# Reshaping a nanobody against a DUF7700 protein

A tyrosine ends the chain of this bacterial DUF7700 domain-containing protein, and the starting nanobody gathered residues from its CDR1 and CDR2 loops around it. The structures described here, and every verdict on whether an edit helped or harmed binding, were computed rather than measured.

Target: MEKQTSSTTKSDPIIIEQAGMRMTVAHRQGVGGTDEGLTFDITTAGSENAGKRILRFDCFYKNPHYHVGPSGGLDAAHKMKEEGVKDSVRWTLTQLKTRFPSMVKEAGYEEIAERIDQQAIADQLTRLEPEILAKY

Starting nanobody: QVQLVESGGGLVQAGGSLRLSCTASGRTFARHPMAWFRQAPGKEREFLATVPWRPGIKYYMDSVKGRFTISRDKGKNTVYLQMDSLKPEDTAVYYCTAIDIGRNGIRYWGQGTQVTVSS

Modelled complex:
């Protein structure tokens, strides 16, 4: 008999959509390929404005950091280690579960922020946490 | 072709220990997140633990934290799950997984190894 091969499933990004935005959670490499880890990428989802960065948390192994607001120009990443963050993934989940609308408002997307159901996002992230951690 | 081969399962009494091994084979299998899952009869697969490719934090589900230890031998492309203080509710098929991260790729699953914990 031939040996059985391993089965596969797709490791698709986790996607949560609400209030005209899309949150995508995936394991990714950083620019230049020297760092990697989980990313939480929150972008606009409207047809005319789709894909613009609202927030991005790059929970990379070496240099975890996050961005608030649209990409471009001389935006500076907020370095999680300099802010005292030791567990970037759990810290990020806590931010998203507890103050997501205020971060979206700080990012300049006040109309989207007003439509966010914080409890629903917190509940969704809690249910998905095992799958999120499995992508780490 | 990528394959994951688990070993180390078996029958053990409650309070006992087992060490599971999983070796990945395939020429592209150098840098992948690797993790353990399990599936008890009649239940969905559940994530247990993951170990990063690079130095970083290991994650464990609360049901196994403090009893199970995940580790990785990068030289042999092998991940281990040390299971201590085993309970009957740990009875399940244990699966090793790996993800090809290059293109939001595929999660590969081993065939599983049975762990049975008798009371």
């Amino acid at each position: 008999m031939e040996k059985q091969t391993s089965s596969t499933t797709k490791s698709d990004p986790i996607i949560i959509e609400q209030a005209g935005m899309r949150m995508t959670v995936a394991h990714r490499q950083g620019v230049g390929g020297t760092d990697e880890g989980l990313t939480f990428d929150i972008t606009t989802a409207g047809s005319e404005n789709a894909g613009k960065r609202i927030l991005r948390f790059d929970c990379f192994y070496k240099n975890p950091h996050y961005h608030v607001g649209p990409s471009g120009g001389l935006d500076a990443a907020h370095k999680m280690k300099e802010e005292g963050v030791k567990d970037s993934v759990r810290w990020t989940l806590t931010q998203l579960k507890t103050r997501f609308p205020s971060m979206v408002k700080e990012a300049g997307y006040e109309e989207i922020a007003e439509r966010i159901d914080q409890q629903a996002i917190a509940d969704q992230l809690t249910r998905l946490e095992p799958e999120i951690l499995a992508k780490y | 072709q990528v394959q994951l081969v688990e070993s180390g399962g078996g029958l053990v009494q409650a309070g006992g220990s087992l060490r599971l091994s999983c070796t990945a084979s395939g020429r592209t299998f150098a840098r992948h997140p690797m993790a353990w899952f399990r599936q008890a009869p009649g239940k969905e697969r559940e994530f247990l633990a993951t170990v990063p490719w690079r130095p970083g934090i290991k994650y464990y589900m609360d049901s196994v934290k403090g009893r199970f230890t995940i580790s990785r031998d990068k030289g042999k492309n092998t991940v281990y799950l040390q299971m201590d203080s085993l309970k009957p509710e740990d009875t399940a098929v244990y699966y090793c997984t790996a993800i090809d991260i290059g293109r939001n790729g595929i999660r590969y699953w081993g065939q599983g190894t049975q762990v049975t914990v008798s009371s």

Numbering runs sequentially along each chain, without an antibody scheme. Besides covering target Tyr136, the binder paired CDR3 and the following framework with the target's strand from Ser7 to Ser11. Each variant was compared with the reference, the best design up to that point.

## 1. T50N and Y59K

The prediction for T50N with Y59K was a large loss in affinity. In CDR2, binder Thr50 had rested on target Tyr136, while Tyr59 hydrogen-bonded to target Asp87 and lay against Val89, Arg90, Leu133 and Tyr136. The variant could not be placed reliably. Lysine probably covered this surface poorly, although neither edit was isolated.

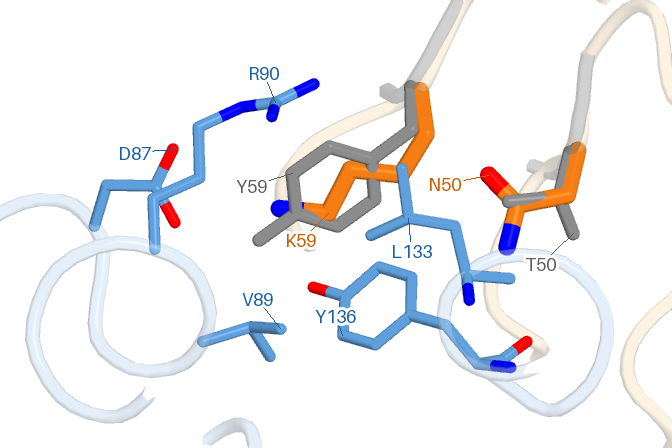
Y59K and T50N overlaid on the earlier pose near target Asp87 and Tyr136, with old side chains gray, new ones orange and target residues blue. Each close-up shows one of several predicted models, with close polar atoms joined by dashes; some don't hold up in repeat predictions, and the text doesn't count them.

## 2. I106V and R107G

The I106V/R107G variant was compared with the reference, and its predicted binding was judged far worse. In CDR3, Ile106 had touched target Thr8, and Arg107 had hydrogen-bonded to the backbones of target Thr9 and Ala134. No dependable pose emerged. Glycine may have loosened the strand pairing.

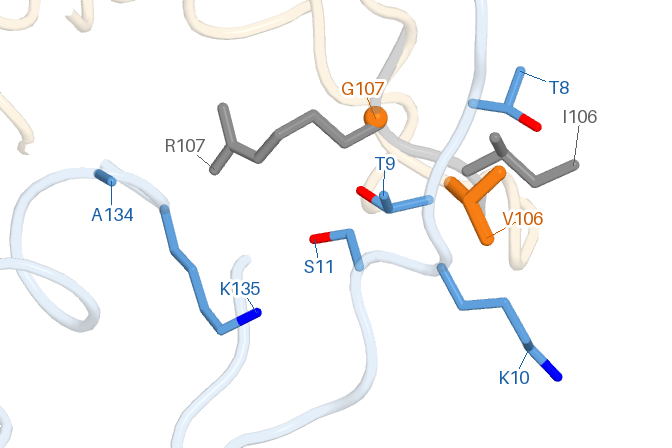
R107G and I106V overlaid on the earlier pose near target Thr8, Thr9 and Ala134.

## 3. P52I

P52I on the binder sent predicted binding far below the reference. CDR2's Pro52 had nestled against target Tyr61 and Tyr136, and isoleucine left the pose uncertain. Proline's compact ring suits aromatic faces and restrains the backbone, so hydrophobicity alone was apparently insufficient.

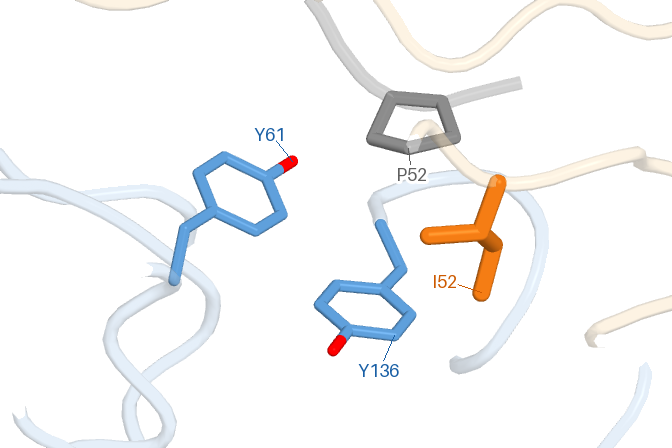
P52I beside target Tyr61 and Tyr136.

## 4. P52N and G56D

In simulations, the P52N/G56D variant bound far less favorably than the reference. It gave up the proline against the two target tyrosines and added a charge where CDR2's Gly56 had grazed Tyr136. Either edit could have caused the unresolved pose.

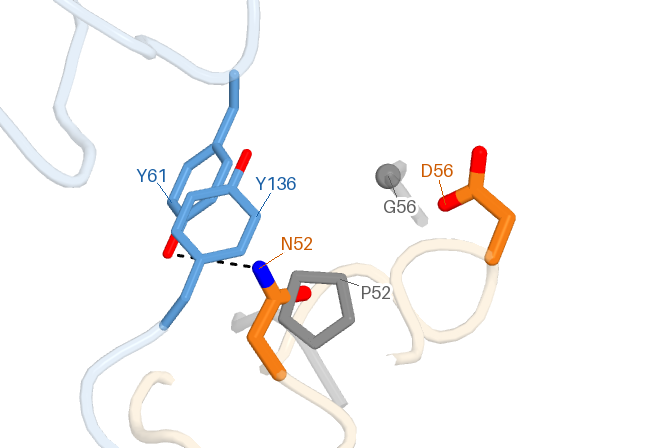
P52N and G56D near target Tyr61 and Tyr136.

## 5. Y59T and R107K

For Y59T with R107K, the forecast was a steep drop in affinity, with no trustworthy pose. Threonine was probably too short to span target Asp87 to Leu133 as Tyr59 had. Lysine kept Arg107's charge but lacked its multiple hydrogen-bond donors, another possible cost.

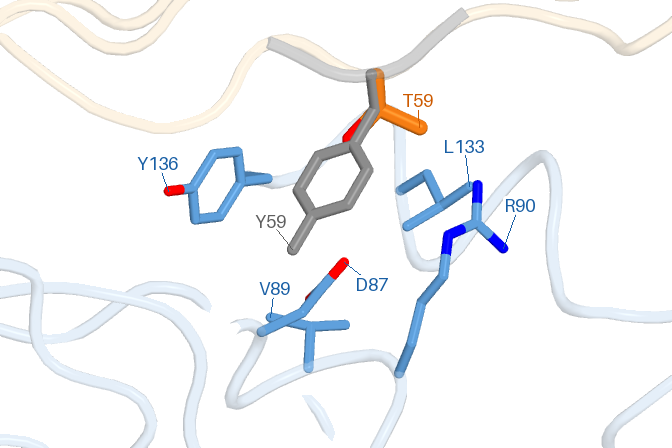
Y59T overlaid on the earlier pose near target Asp87, Val89 and Leu133.

## 6. G56K

Set against the reference, G56K was judged far worse in modelled binding and had no settled pose. Gly56's faint contact with target Tyr136 did not explain this. The loop may have needed glycine's backbone freedom or lacked room for a side chain.

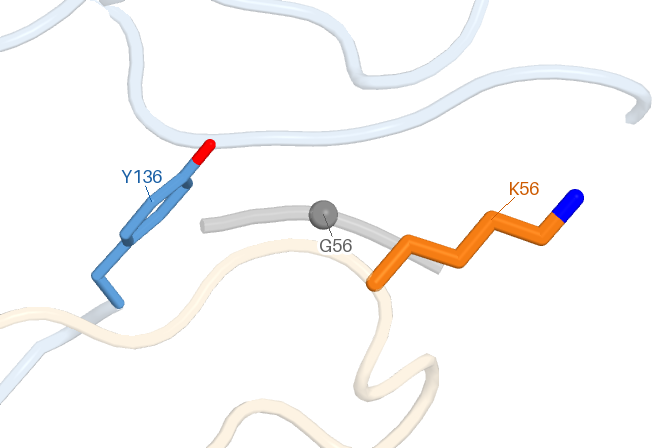
G56K beside target Tyr136.

## 7. G56Y, Y59F and I106L

G56Y, Y59F and I106L together drove predicted binding sharply down. They replaced the loop glycine, removed the hydroxyl available to target Asp87, and reshaped the side chain on target Thr8. Without a credible pose, their effects could not be separated.

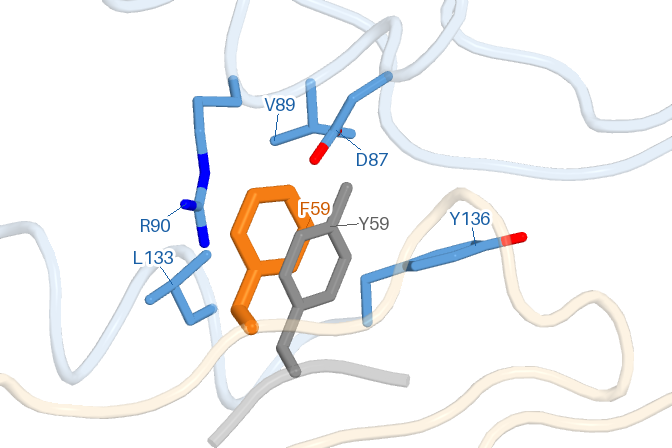
Y59F near target Asp87, Arg90 and Tyr136.

## 8. I106H

In the modelled complex, I106H bound much less favorably than the reference, and its placement was unreliable. Ile106 had contacted only target Thr8. A polar ring may have fitted badly beside the paired strands, but that modest contact hardly explained the size of the loss.

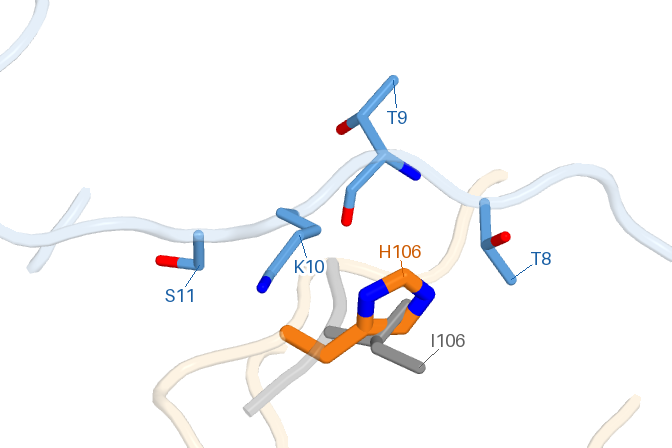
I106H overlaid on the earlier pose near target Thr8 to Ser11.

## 9. P33L

The expected result of P33L was a large loss in affinity. CDR1's Pro33 had sat against target His27 and Tyr136. The longer leucine yielded no convincing pose, perhaps because it crowded the target's chain end.

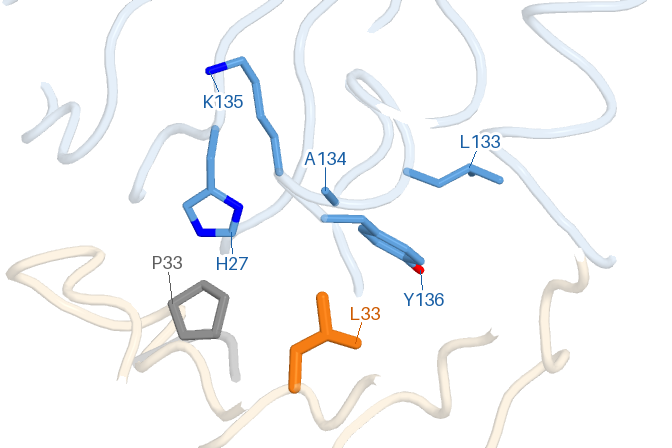
P33L near target His27 and Tyr136.

## 10. P33E and R107S

The P33E/R107S variant was assessed next, and its computed binding was far worse, with no clear pose. Glutamate brought bulk and negative charge near the target's terminus, while serine removed the long side chain that had reached toward target Ala134. Both were plausible liabilities.

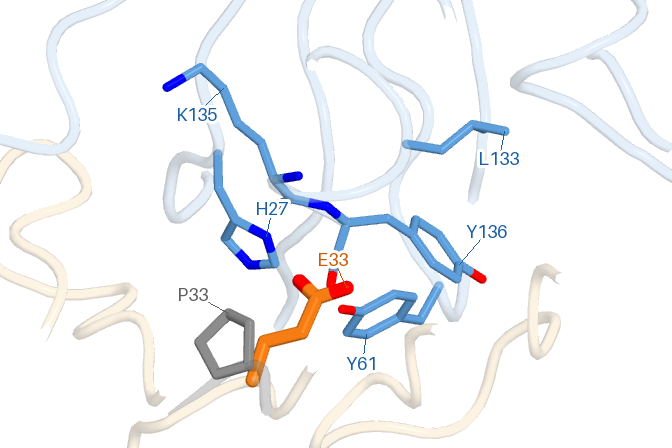
P33E overlaid on the earlier pose near target His27 and Tyr136.

## 11. I99F

I99F on the binder raised predicted binding above the reference. In CDR3, Ile99 had touched only target Ser11, whereas phenylalanine also reached His27 and Lys135, probably filling the space better. In the framework, Gln3 gained contact with target Thr5, and Phe37 lost target Ala134. This variant became the reference.

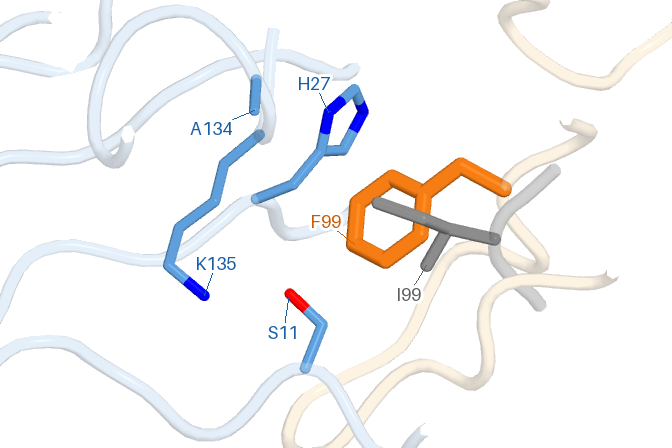
I99F among target Ser11, His27 and Lys135.

## 12. Y59N, R103Y and I106L

In simulations, the Y59N/R103Y/I106L variant bound far less favorably and found no reliable pose. CDR3's Arg103 had made no lasting target contact, and Ile106 had touched only Thr8. Losing Tyr59's broad ring was the likeliest cause, though this was not tested alone.

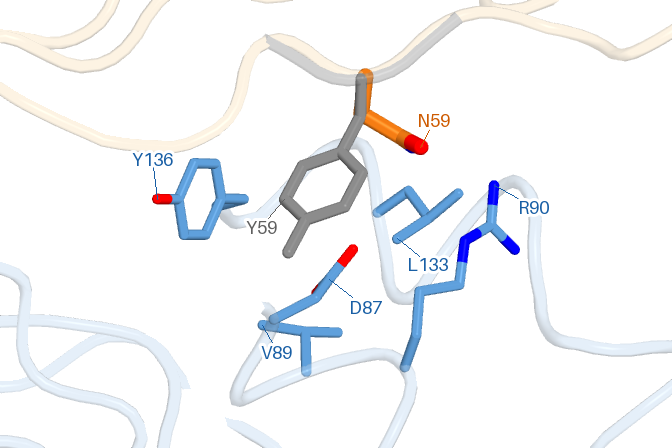
Y59N overlaid on the earlier pose near target Asp87, Val89 and Leu133.

## 13. I57N

The prediction for I57N was a loss in affinity. CDR2's Ile57 had leaned on target Asp87, and asparagine hydrogen-bonded to it instead, while binder Arg54 lost its bond to the backbone of target Thr34. A new hydrogen bond must repay the cost of displacing water, and this one apparently did not offset the lost contacts.

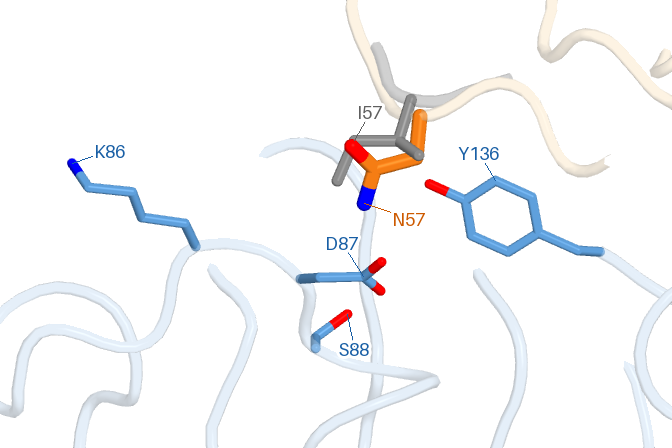
I57N beside target Asp87.

## 14. P33S and F99L

Weighed against the reference, P33S with F99L was judged better in predicted binding. Ser33 replaced proline's packing on target Tyr136 with a hydrogen bond to its backbone, a role suited to a small polar residue. Leu99 kept only target Lys135.

Elsewhere, binder Arg31 gained a salt bridge with target Glu36, while Lys65 approached the like-charged target Arg90. Binder Gln3, Thr50 and Trp53 lost their contacts or bonds with target Thr5, Tyr136 and Glu36, respectively. Neither edit could be credited alone, and both passed into the new reference.

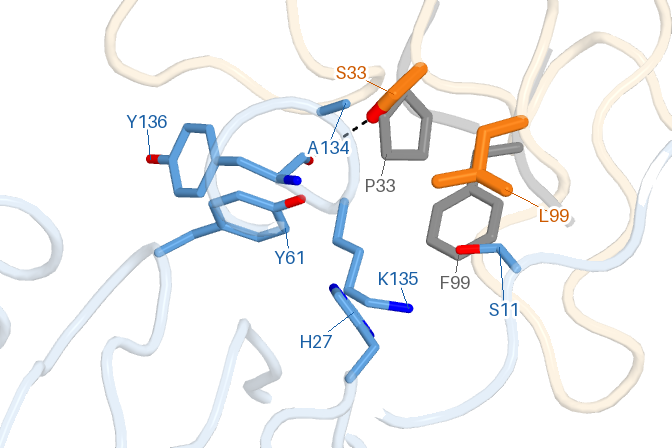
F99L and P33S near target Lys135 and Tyr136.

## 15. I57Q and I106L

I57Q with I106L left predicted binding about level. Gln57 kept the packing on target Asp87 and added Tyr136, while Leu106 left target Thr8 and only brushed Thr9 and Lys10. Binder Arg54 gained contact with target Glu36, and Tyr59 bonded to the backbone of target Val89. Gains and losses may have cancelled, and the reference stood.

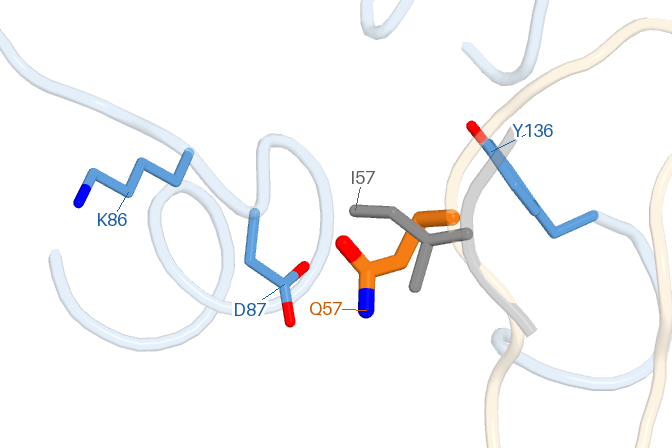
I57Q near target Asp87 and Tyr136.

## 16. P52N and I106T

In the modelled complex, P52N with I106T bound less favorably than the reference. Asn52 still touched target Tyr61 and hydrogen-bonded to it and to the Tyr136 backbone. Thr106 retained target Thr8, but binder Ile57 shifted from target Asp87 to the two tyrosines. The new bonds may not have compensated for proline's shape.

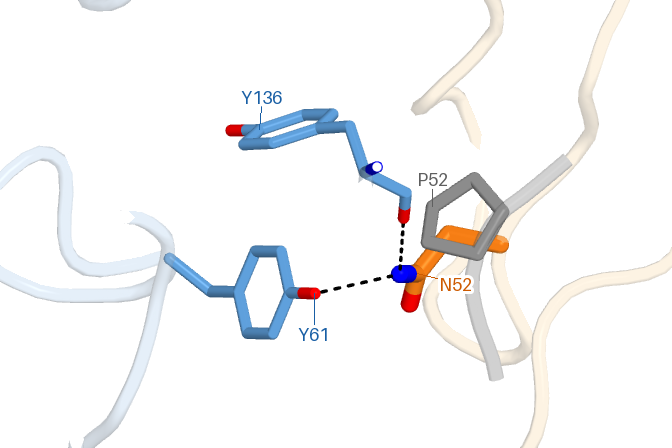
P52N beside target Tyr61 and Tyr136.

## 17. W53F, Y59N and R107Y

The outlook for W53F, Y59N and R107Y was a large loss in affinity, with the pose undetermined. CDR2's Trp53 had rested on target Glu36. Replacing Tyr59 and Arg107 together probably mattered more, since it disturbed contacts on both the target's helices and its strand.

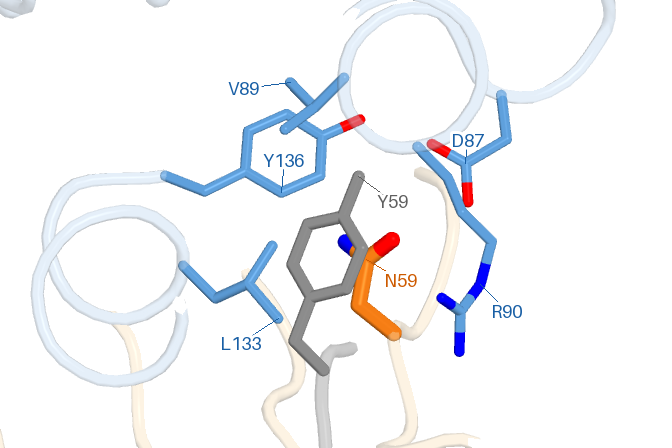
Y59N near target Asp87, Arg90 and Leu133.

## 18. W53P, I101F and I106L

The W53P/I101F/I106L variant was compared with the reference, and its predicted binding was judged better. Pro53 met target Tyr61, whereas tryptophan had touched Glu36. CDR3's Phe101 kept isoleucine's contact with target His27, now offering an aromatic face. Leu106 exchanged target Thr8 for glancing contacts with Thr9 and Lys10, and binder Arg31 lost its salt bridge. Better ring packing was a plausible explanation, but no edit was isolated. All three were kept.

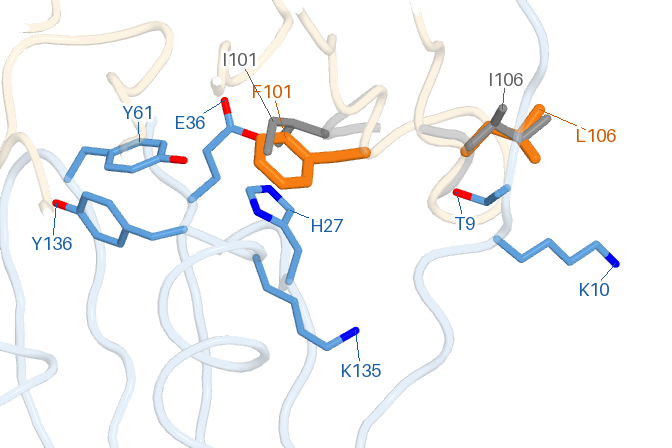
I101F and I106L near target His27, Thr9 and Lys10.

## The final design

The last variant was the best overall. It carried P33S, W53P, I99L, I101F and I106L, had a confidently modelled interface, and was predicted to bind far better than the start.

Final nanobody: QVQLVESGGGLVQAGGSLRLSCTASGRTFARHSMAWFRQAPGKEREFLATVPPRPGIKYYMDSVKGRFTISRDKGKNTVYLQMDSLKPEDTAVYYCTALDFGRNGLRYWGQGTQVTVSS

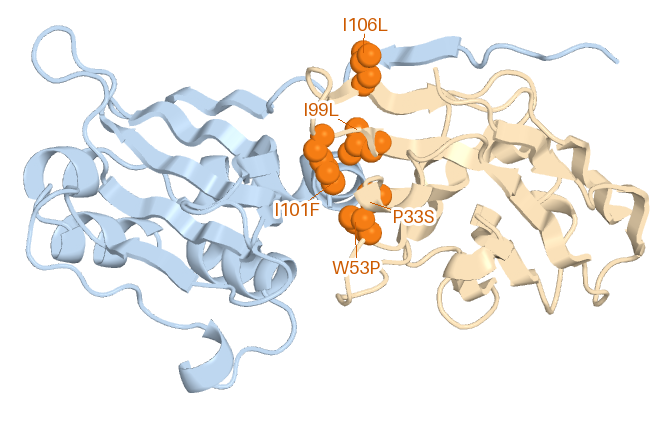
The final complex, with the target pale blue, the binder pale orange and side chains changed from the start as orange spheres.

## What the target wants

The predictions favored a binder that covered the target's helices with Tyr59, Phe47 and Met61, and paired with its strand through Gly105, Arg107 and Trp109. Prolines at binder positions 52 and 53 suited target Tyr61, while Arg54 supplied a salt bridge to target Glu36. Hydrophobic side chains at 99 and 101 suited target Lys135 and His27, and the best design had a small serine at 33.

The predictions argued against long side chains at binder position 33, asparagine at 57, histidine at 106, and replacing Pro52 or Gly56. Every variant lacking Tyr59 or Arg107 fared far worse, although each carried other edits too. Extra hydrogen bonds did not reliably make up for lost packing.